The starting design is a 68-residue minibinder with three helices, and its target is a phage gp6-like head-tail connector protein from Pseudomonadota. How it sits on the target is uncertain, as the prediction settles on no reliable arrangement. All structures and binding effects described here come from computation and have not been measured.

Target sequence: MSLVSIEEARMHLRVDSSDDDPWFVTWIPAVESAVFTWLKDSWRAYEPSGDVDSAGNPIPAEDSNGDPIPSYAVKAAVLVELAQQYRYRDGSDAGAVPAHWGHGYVLGAGATSLLSGLRKSTVR

Starting binder sequence: SDDEEDRDLSDEDLELAIDAYEFLIMLAENPEELDESSRDFAEKMYPRLVDIYNRAVAERERRRAAAQ

Backbone model:
Amino acid sequence: MSLVSIEEARMHLRVDSSDDDPWFVTWIPAVESAVFTWLKDSWRAYEPSGDVDSAGNPIPAEDSNGDPIPSYAVKAAVLVELAQQYRYRDGSDAGAVPAHWGHGYVLGAGATSLLSGLRKSTVR
Amino acid sequence: SDDEEDRDLSDEDLELAIDAYEFLIMLAENPEELDESSRDFAEKMYPRLVDIYNRAVAERERRRAAAQ
């Protein structure tokens, strides 16, 4: 389930062609996976509906298609991280770090700062 | 409401957050450029985006005033 679309990522970074889509195809899922790992509970990525299921887990609010609605903090964190990684994508050193940590990729401080409120507050 | 998230951010990270909030607001104000899922997000979240953006900008102004 996607938190940020390729279209949103292109618009945010002011990329006006599809030439870099292979980069986004790789990096959007990587960033989103790192966000979900950092949050631990997947429901933290979404706006709450106000209801809980029988196990007490918050039920996400849904859009008109029945898909869960990402929180603004999560979308902002993904966009910040993508902007940082995209800015340095052409540097020879930047590519070495993500390639070395394929499984252990770690979000940058900007993204984790934005996500920290979701850990501190479970009510949104 | 004051949210401690903005108070915990470094000056650099606060600027990045403000930039991201401005982008999300711009998307919400230009719904014809969005797919349906993004448009639904924008419609539901716009008042909250404006609120958190204004609070982040106010925090930046407080830091600038304190630096004088």

Each mutant is made from, and compared with, the parent sequence, meaning the best binder up to that point. Substitutions are always in the binder.

## Mutant 1: position 16

Changing L to D at position 16 is expected to hurt binding. It puts a short, negatively charged side chain in place of a hydrophobic one in helix 2. Neither version docks reliably, so contacts cannot explain the result, and the starting design remains the parent sequence.

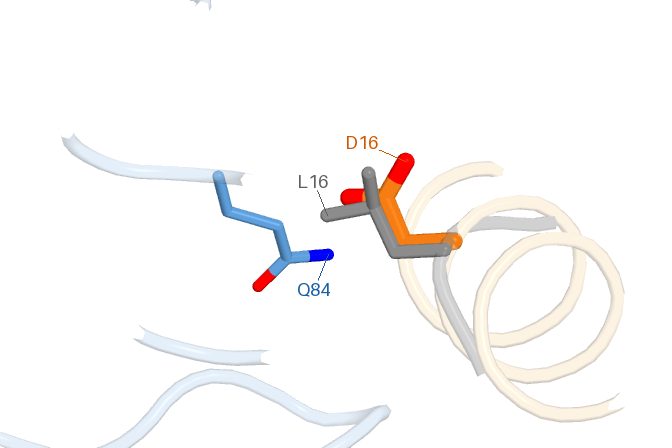
L to D at position 16 near target Q84, with the parent overlaid on the mutant's pose, the old side chain in gray, the new one in orange and the target in blue. Throughout, dashed lines are the polar contacts of just the one model drawn; some don't hold up in repeat predictions, and the text doesn't count them.

## Mutant 2: positions 36 and 40

With E to K at position 36 and D to R at position 40, the mutant is expected to be a weaker binder. Both substitutions turn a negative charge on helix 3 positive. That shift may be unfavorable, but no dependable contacts are available to support the idea.

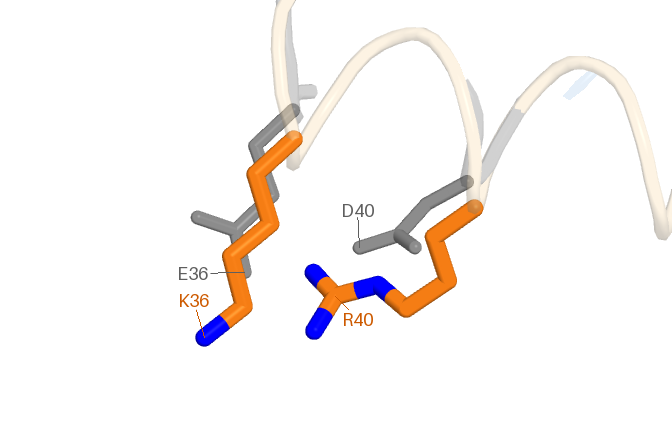
E to K at position 36 and D to R at position 40, with the parent overlaid on the mutant's pose and no target residue near enough to show.

## Mutant 3: positions 8 and 41

Together, D to T at position 8 and F to M at position 41 are expected to hurt. Helix 1 loses a charge, and helix 3 trades an aromatic ring for a flexible chain. The binder's placement stays uncertain, leaving the cause open.

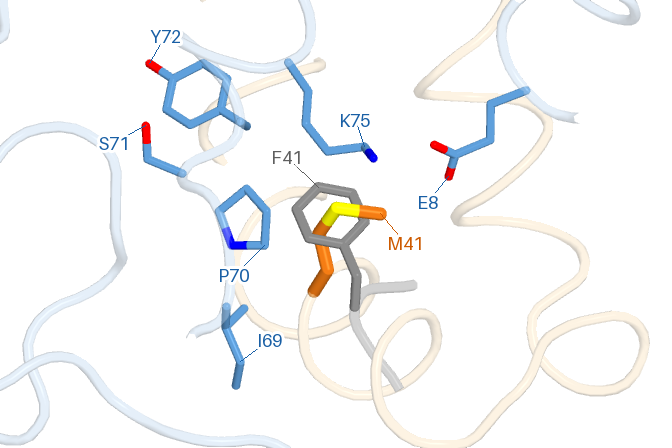
F to M at position 41, with target E8, I69, P70, S71, Y72 and K75.

## Mutant 4: positions 21 and 35

Substituting Y to L at position 21 and D to A at position 35 is expected to give a weaker binder. The first removes a ring and its hydroxyl from helix 2, and the second removes a loop charge. Neither residue has trustworthy target contacts before or after.

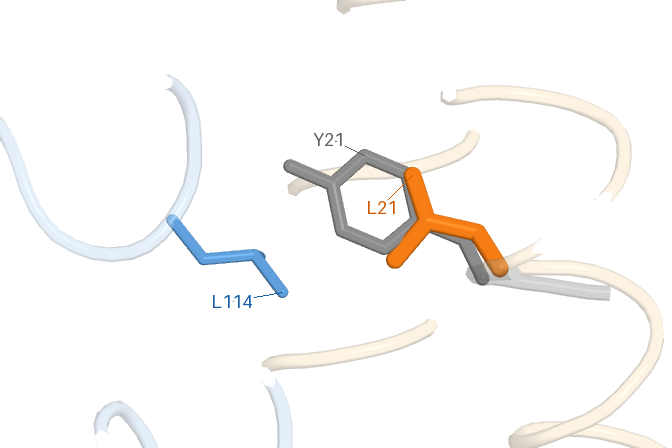
Y to L at position 21 near target L114, with the parent superimposed on the mutant's pose.

## Mutant 5: positions 9 and 23

This mutant carries L to G at position 9 and F to H at position 23, and is expected to bind more weakly. Glycine makes a loop more flexible, while histidine brings a smaller, more polar ring to helix 2. Lost hydrophobic surface is a possible cause, though the docking is too uncertain to confirm it.

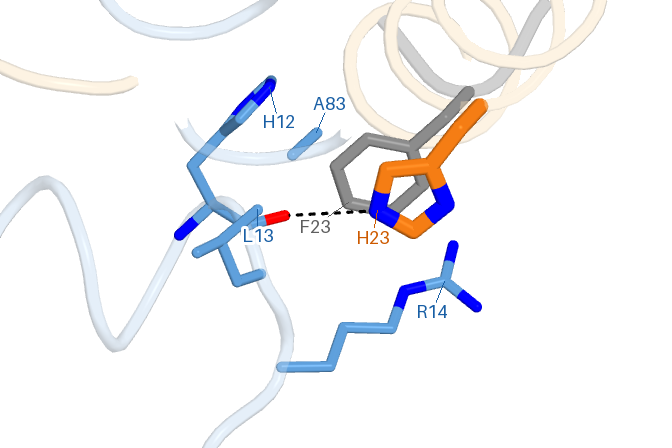
F to H at position 23 with target H12, L13, R14 and A83, the parent overlaid on the mutant's pose.

## Mutant 6: positions 21 and 36

Pairing Y to L at position 21 with E to K at position 36 is expected to hurt. These substitutions, in helices 2 and 3, have each appeared in an unfavorable pair already. Neither is tested alone, and there is still no settled interface to interpret.

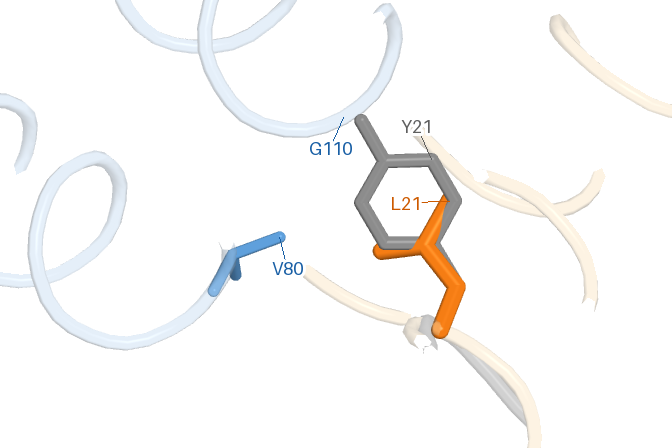
Y to L at position 21 with target V80 and G110, the parent superimposed on the mutant's pose.

## Mutant 7: positions 8 and 16

The mutant with D to W at position 8 and L to Y at position 16 is expected to be a weaker binder. Large aromatic side chains can bury considerable surface when they find a matching site. Added here to helices 1 and 2, they leave the binder without a well-defined position.

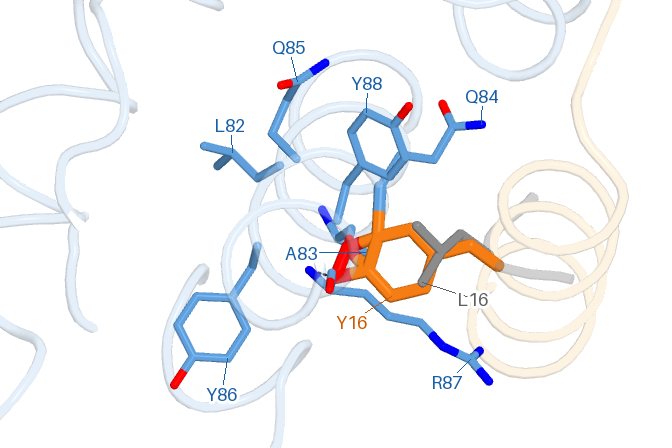
L to Y at position 16 beside target residues L82 through Y88, with the parent overlaid on the mutant's pose.

## Mutant 8: positions 23 and 41

Changing F to L at both positions 23 and 41 is expected to hurt. These sites in helices 2 and 3 stay hydrophobic but lose their flat rings, suggesting that size or shape matters at one or both. No reliable contacts back this up, and the starting design is still the parent sequence.

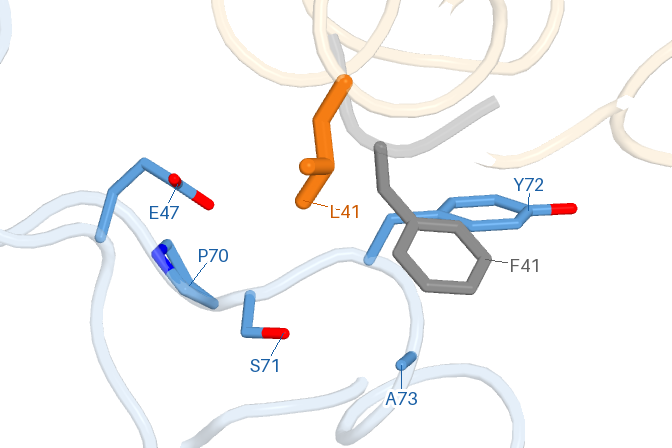
F to L at position 41 with target E47 and P70 through A73, the parent overlaid on the mutant's pose.

## Mutant 9: positions 16 and 52

With L to D at position 16 and I to A at position 52, the mutant is expected to be a much stronger binder. Unlike its parent, it takes up a well-defined position. In helix 2, D16 lies against target V80 and forms a salt bridge with target R87. In helix 3, A52 rests against target Y72.

Mutant 1 has the same aspartate and is predicted to lose ground, so alanine at position 52 makes the difference between the two. Its small methyl group plausibly lets helix 3 approach target Y72 where branched isoleucine would crowd it. Whether alanine would help without D16 is untested. Both substitutions enter the parent sequence.

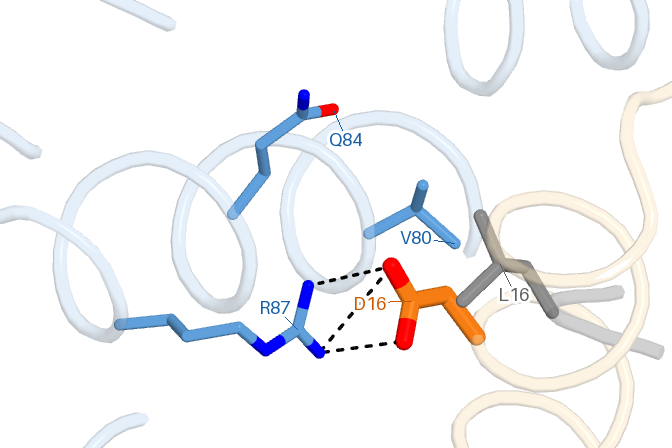
L to D at position 16, with target V80, Q84 and R87.

## Mutant 10: position 6

A single substitution, D to Y at position 6, is expected to help. The aspartate in helix 1 has no consistent partner on the target, whereas the tyrosine reaches target L114. Covering that hydrophobic side chain with a ring probably accounts for the gain. Y6 is carried forward.

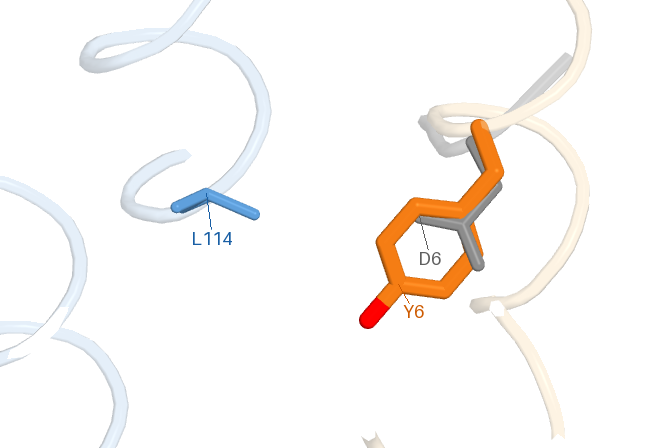
D to Y at position 6, with target L114.

## Mutant 11: positions 9 and 23

Combining L to Y at position 9 with F to K at position 23 is expected to hurt greatly. In the parent sequence, loop residue L9 touches target S113, and F23 nestles among target E8, M11, H12 and L79. The mutant can no longer be placed reliably.

Lysine seems a poor replacement for a ring against methionine and leucine, even with a glutamate nearby. The bulkier tyrosine at position 9 may also contribute, and neither substitution is kept.

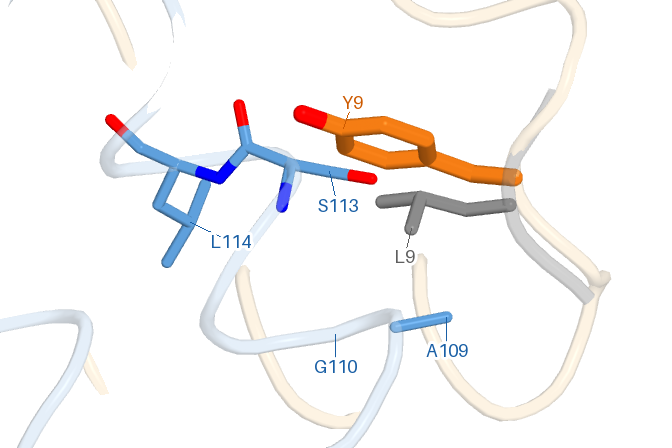
L to Y at position 9 with target A109, G110, S113 and L114, the mutant overlaid on the parent's pose.

## Mutant 12: positions 20 and 41

Substituting A to T at position 20 and F to V at position 41 is expected to produce a weaker binder. The binder shifts on the target, and residue 20 moves from target A76 to V80 and Q84. At position 41, valine keeps phenylalanine's contacts with target Y72 and K75 but loses I69 and P70.

Threonine may be too large for the close approach to target A76, or valine too short to replace the ring. Both are also beta-branched, which helices tend to disfavor. The parent sequence stands.

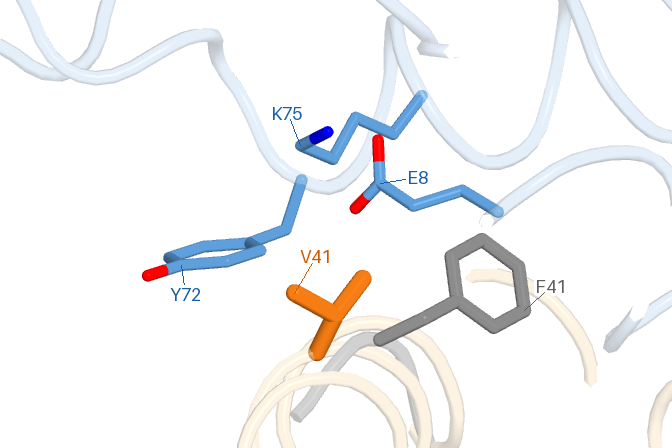
F to V at position 41 with target E8, Y72 and K75, the parent superimposed on the mutant's pose.

## Mutant 13: positions 16 and 23

The mutant carrying D to K at position 16 and F to A at position 23 is expected to be a far weaker binder. The parent's D16 touches target V80, hydrogen-bonds to target Q84 and pairs with target R87. Lysine would face that arginine with a like charge, while alanine removes the ring lying against target M11 and L79. Either change could explain why the docking becomes uncertain, and both are dropped.

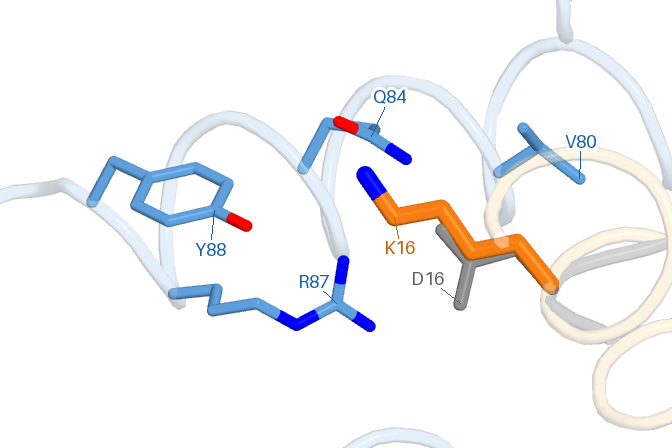
D to K at position 16 with target V80, Q84, R87 and Y88, the mutant overlaid on the parent's pose.

## Mutant 14: position 24

On its own, L to W at position 24 is expected to hurt severely. The leucine in helix 2 fits against target K75, A76 and L79. With tryptophan the binder sits differently, and this residue meets target H12, L79, V80 and A83. The large ring probably cannot fit the original site and forces a less favorable arrangement. L24 stays.

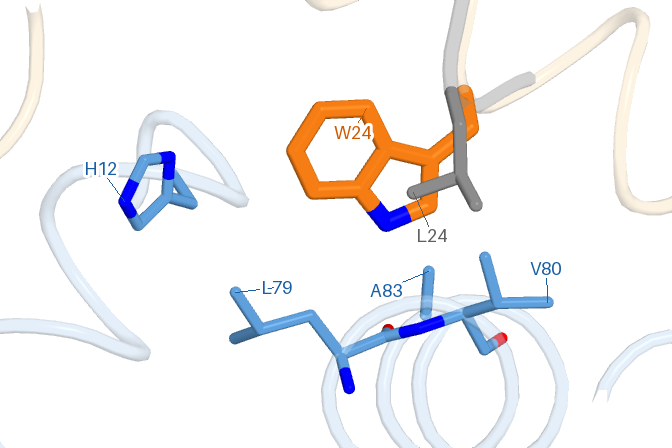
L to W at position 24 with target H12, L79, V80 and A83, the parent overlaid on the mutant's pose.

## Mutant 15: positions 44 and 49

Two helix 3 substitutions, K to N at position 44 and L to Y at position 49, are expected to make a much weaker binder. K44 lies along target E47, whereas the shorter, neutral asparagine only grazes target I69. Residue 49 meets target Y72 in both versions. Elsewhere, binder S37 loses its hydrogen bonds to target D63 and N65, and binder M45 parts from target S71.

Losing a positive side chain beside a glutamate, or adding bulk against target Y72, may unsettle this helix. The two effects cannot be separated, and the parent sequence is unchanged.

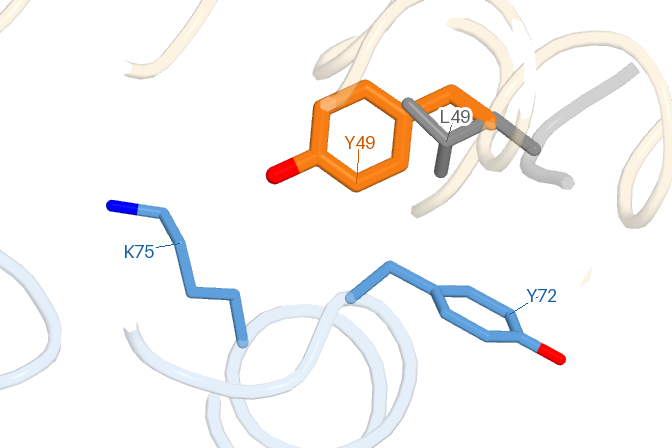
L to Y at position 49, with target Y72 and K75.

## Mutant 16: positions 34 and 45

Changing L to V at position 34 and M to S at position 45 is expected to help. Loop residue L34 has no lasting target contact, but valine touches target M11. In helix 3, M45 rests against target E47, S71 and Y72. Serine gives up the S71 contact, stays against Y72 and hydrogen-bonds to E47.

Binder E5 also gains a backbone hydrogen bond with target S113, and binder L27 reaches target E8. Meanwhile, binder Y21 leaves target Y72, and binder S37 loses its hydrogen bonds to target D63 and N65, suggesting that those bonds are dispensable. The gain may come from the serine's hydrogen bond, the valine's packing or the wider adjustment. Both substitutions are kept.

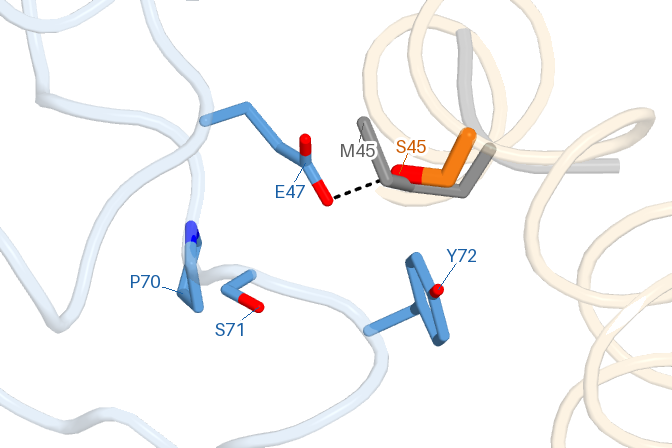
M to S at position 45, with target E47, P70, S71 and Y72.

## What the predictions favor

Mutant 16 is the best design overall. It has a confidently modelled interface and is expected to be a much stronger binder than the start. It carries D to Y at position 6, L to D at position 16, L to V at position 34, M to S at position 45 and I to A at position 52.

Final binder sequence: SDDEEYRDLSDEDLEDAIDAYEFLIMLAENPEEVDESSRDFAEKSYPRLVDAYNRAVAERERRRAAAQ

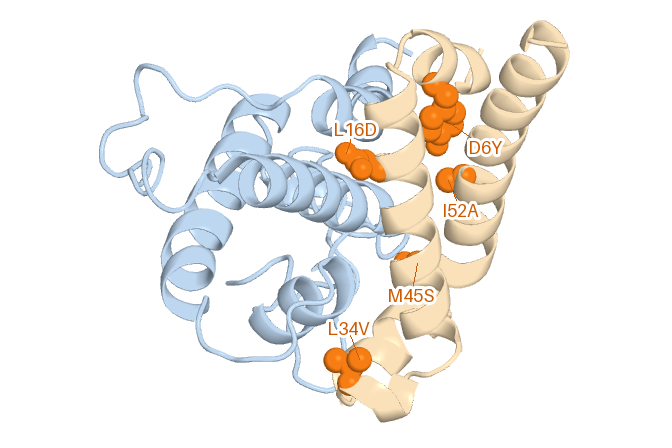
The final complex, with the target in pale blue, the binder in pale orange and side chains that differ from the start as orange spheres.

Along binder helix 2, the predictions favor an acidic end followed by a closely fitted hydrophobic face. E12 and D16 form salt bridges with target R87, and D13 hydrogen-bonds to target Q84, although D16 alone does not improve the start. The face has a small A20 against target A76, an aromatic F23 against target M11, H12 and L79, and a medium-sized L24 beside target K75, A76 and L79.

On helix 3, the favored arrangement surrounds target Y72 with side chains that include aromatic F41, aliphatic L49 and a small residue at position 52. Target E47 is met by positive K44 and R48 and by the hydroxyl of S45. Outside these helices, binder V34 adds a hydrophobic contact with target M11. Tyrosine at position 6 is also expected to help, though its contact with target L114 is not evident in the final model.

The clearest things to avoid are tryptophan at position 24 and, alongside D16, isoleucine at position 52. With less certainty, because the substitutions come in pairs, the predictions also disfavor removing the rings at positions 23 and 41, placing a positive charge at position 16, enlarging residue 20 or 49, and replacing K44 with a short, neutral side chain.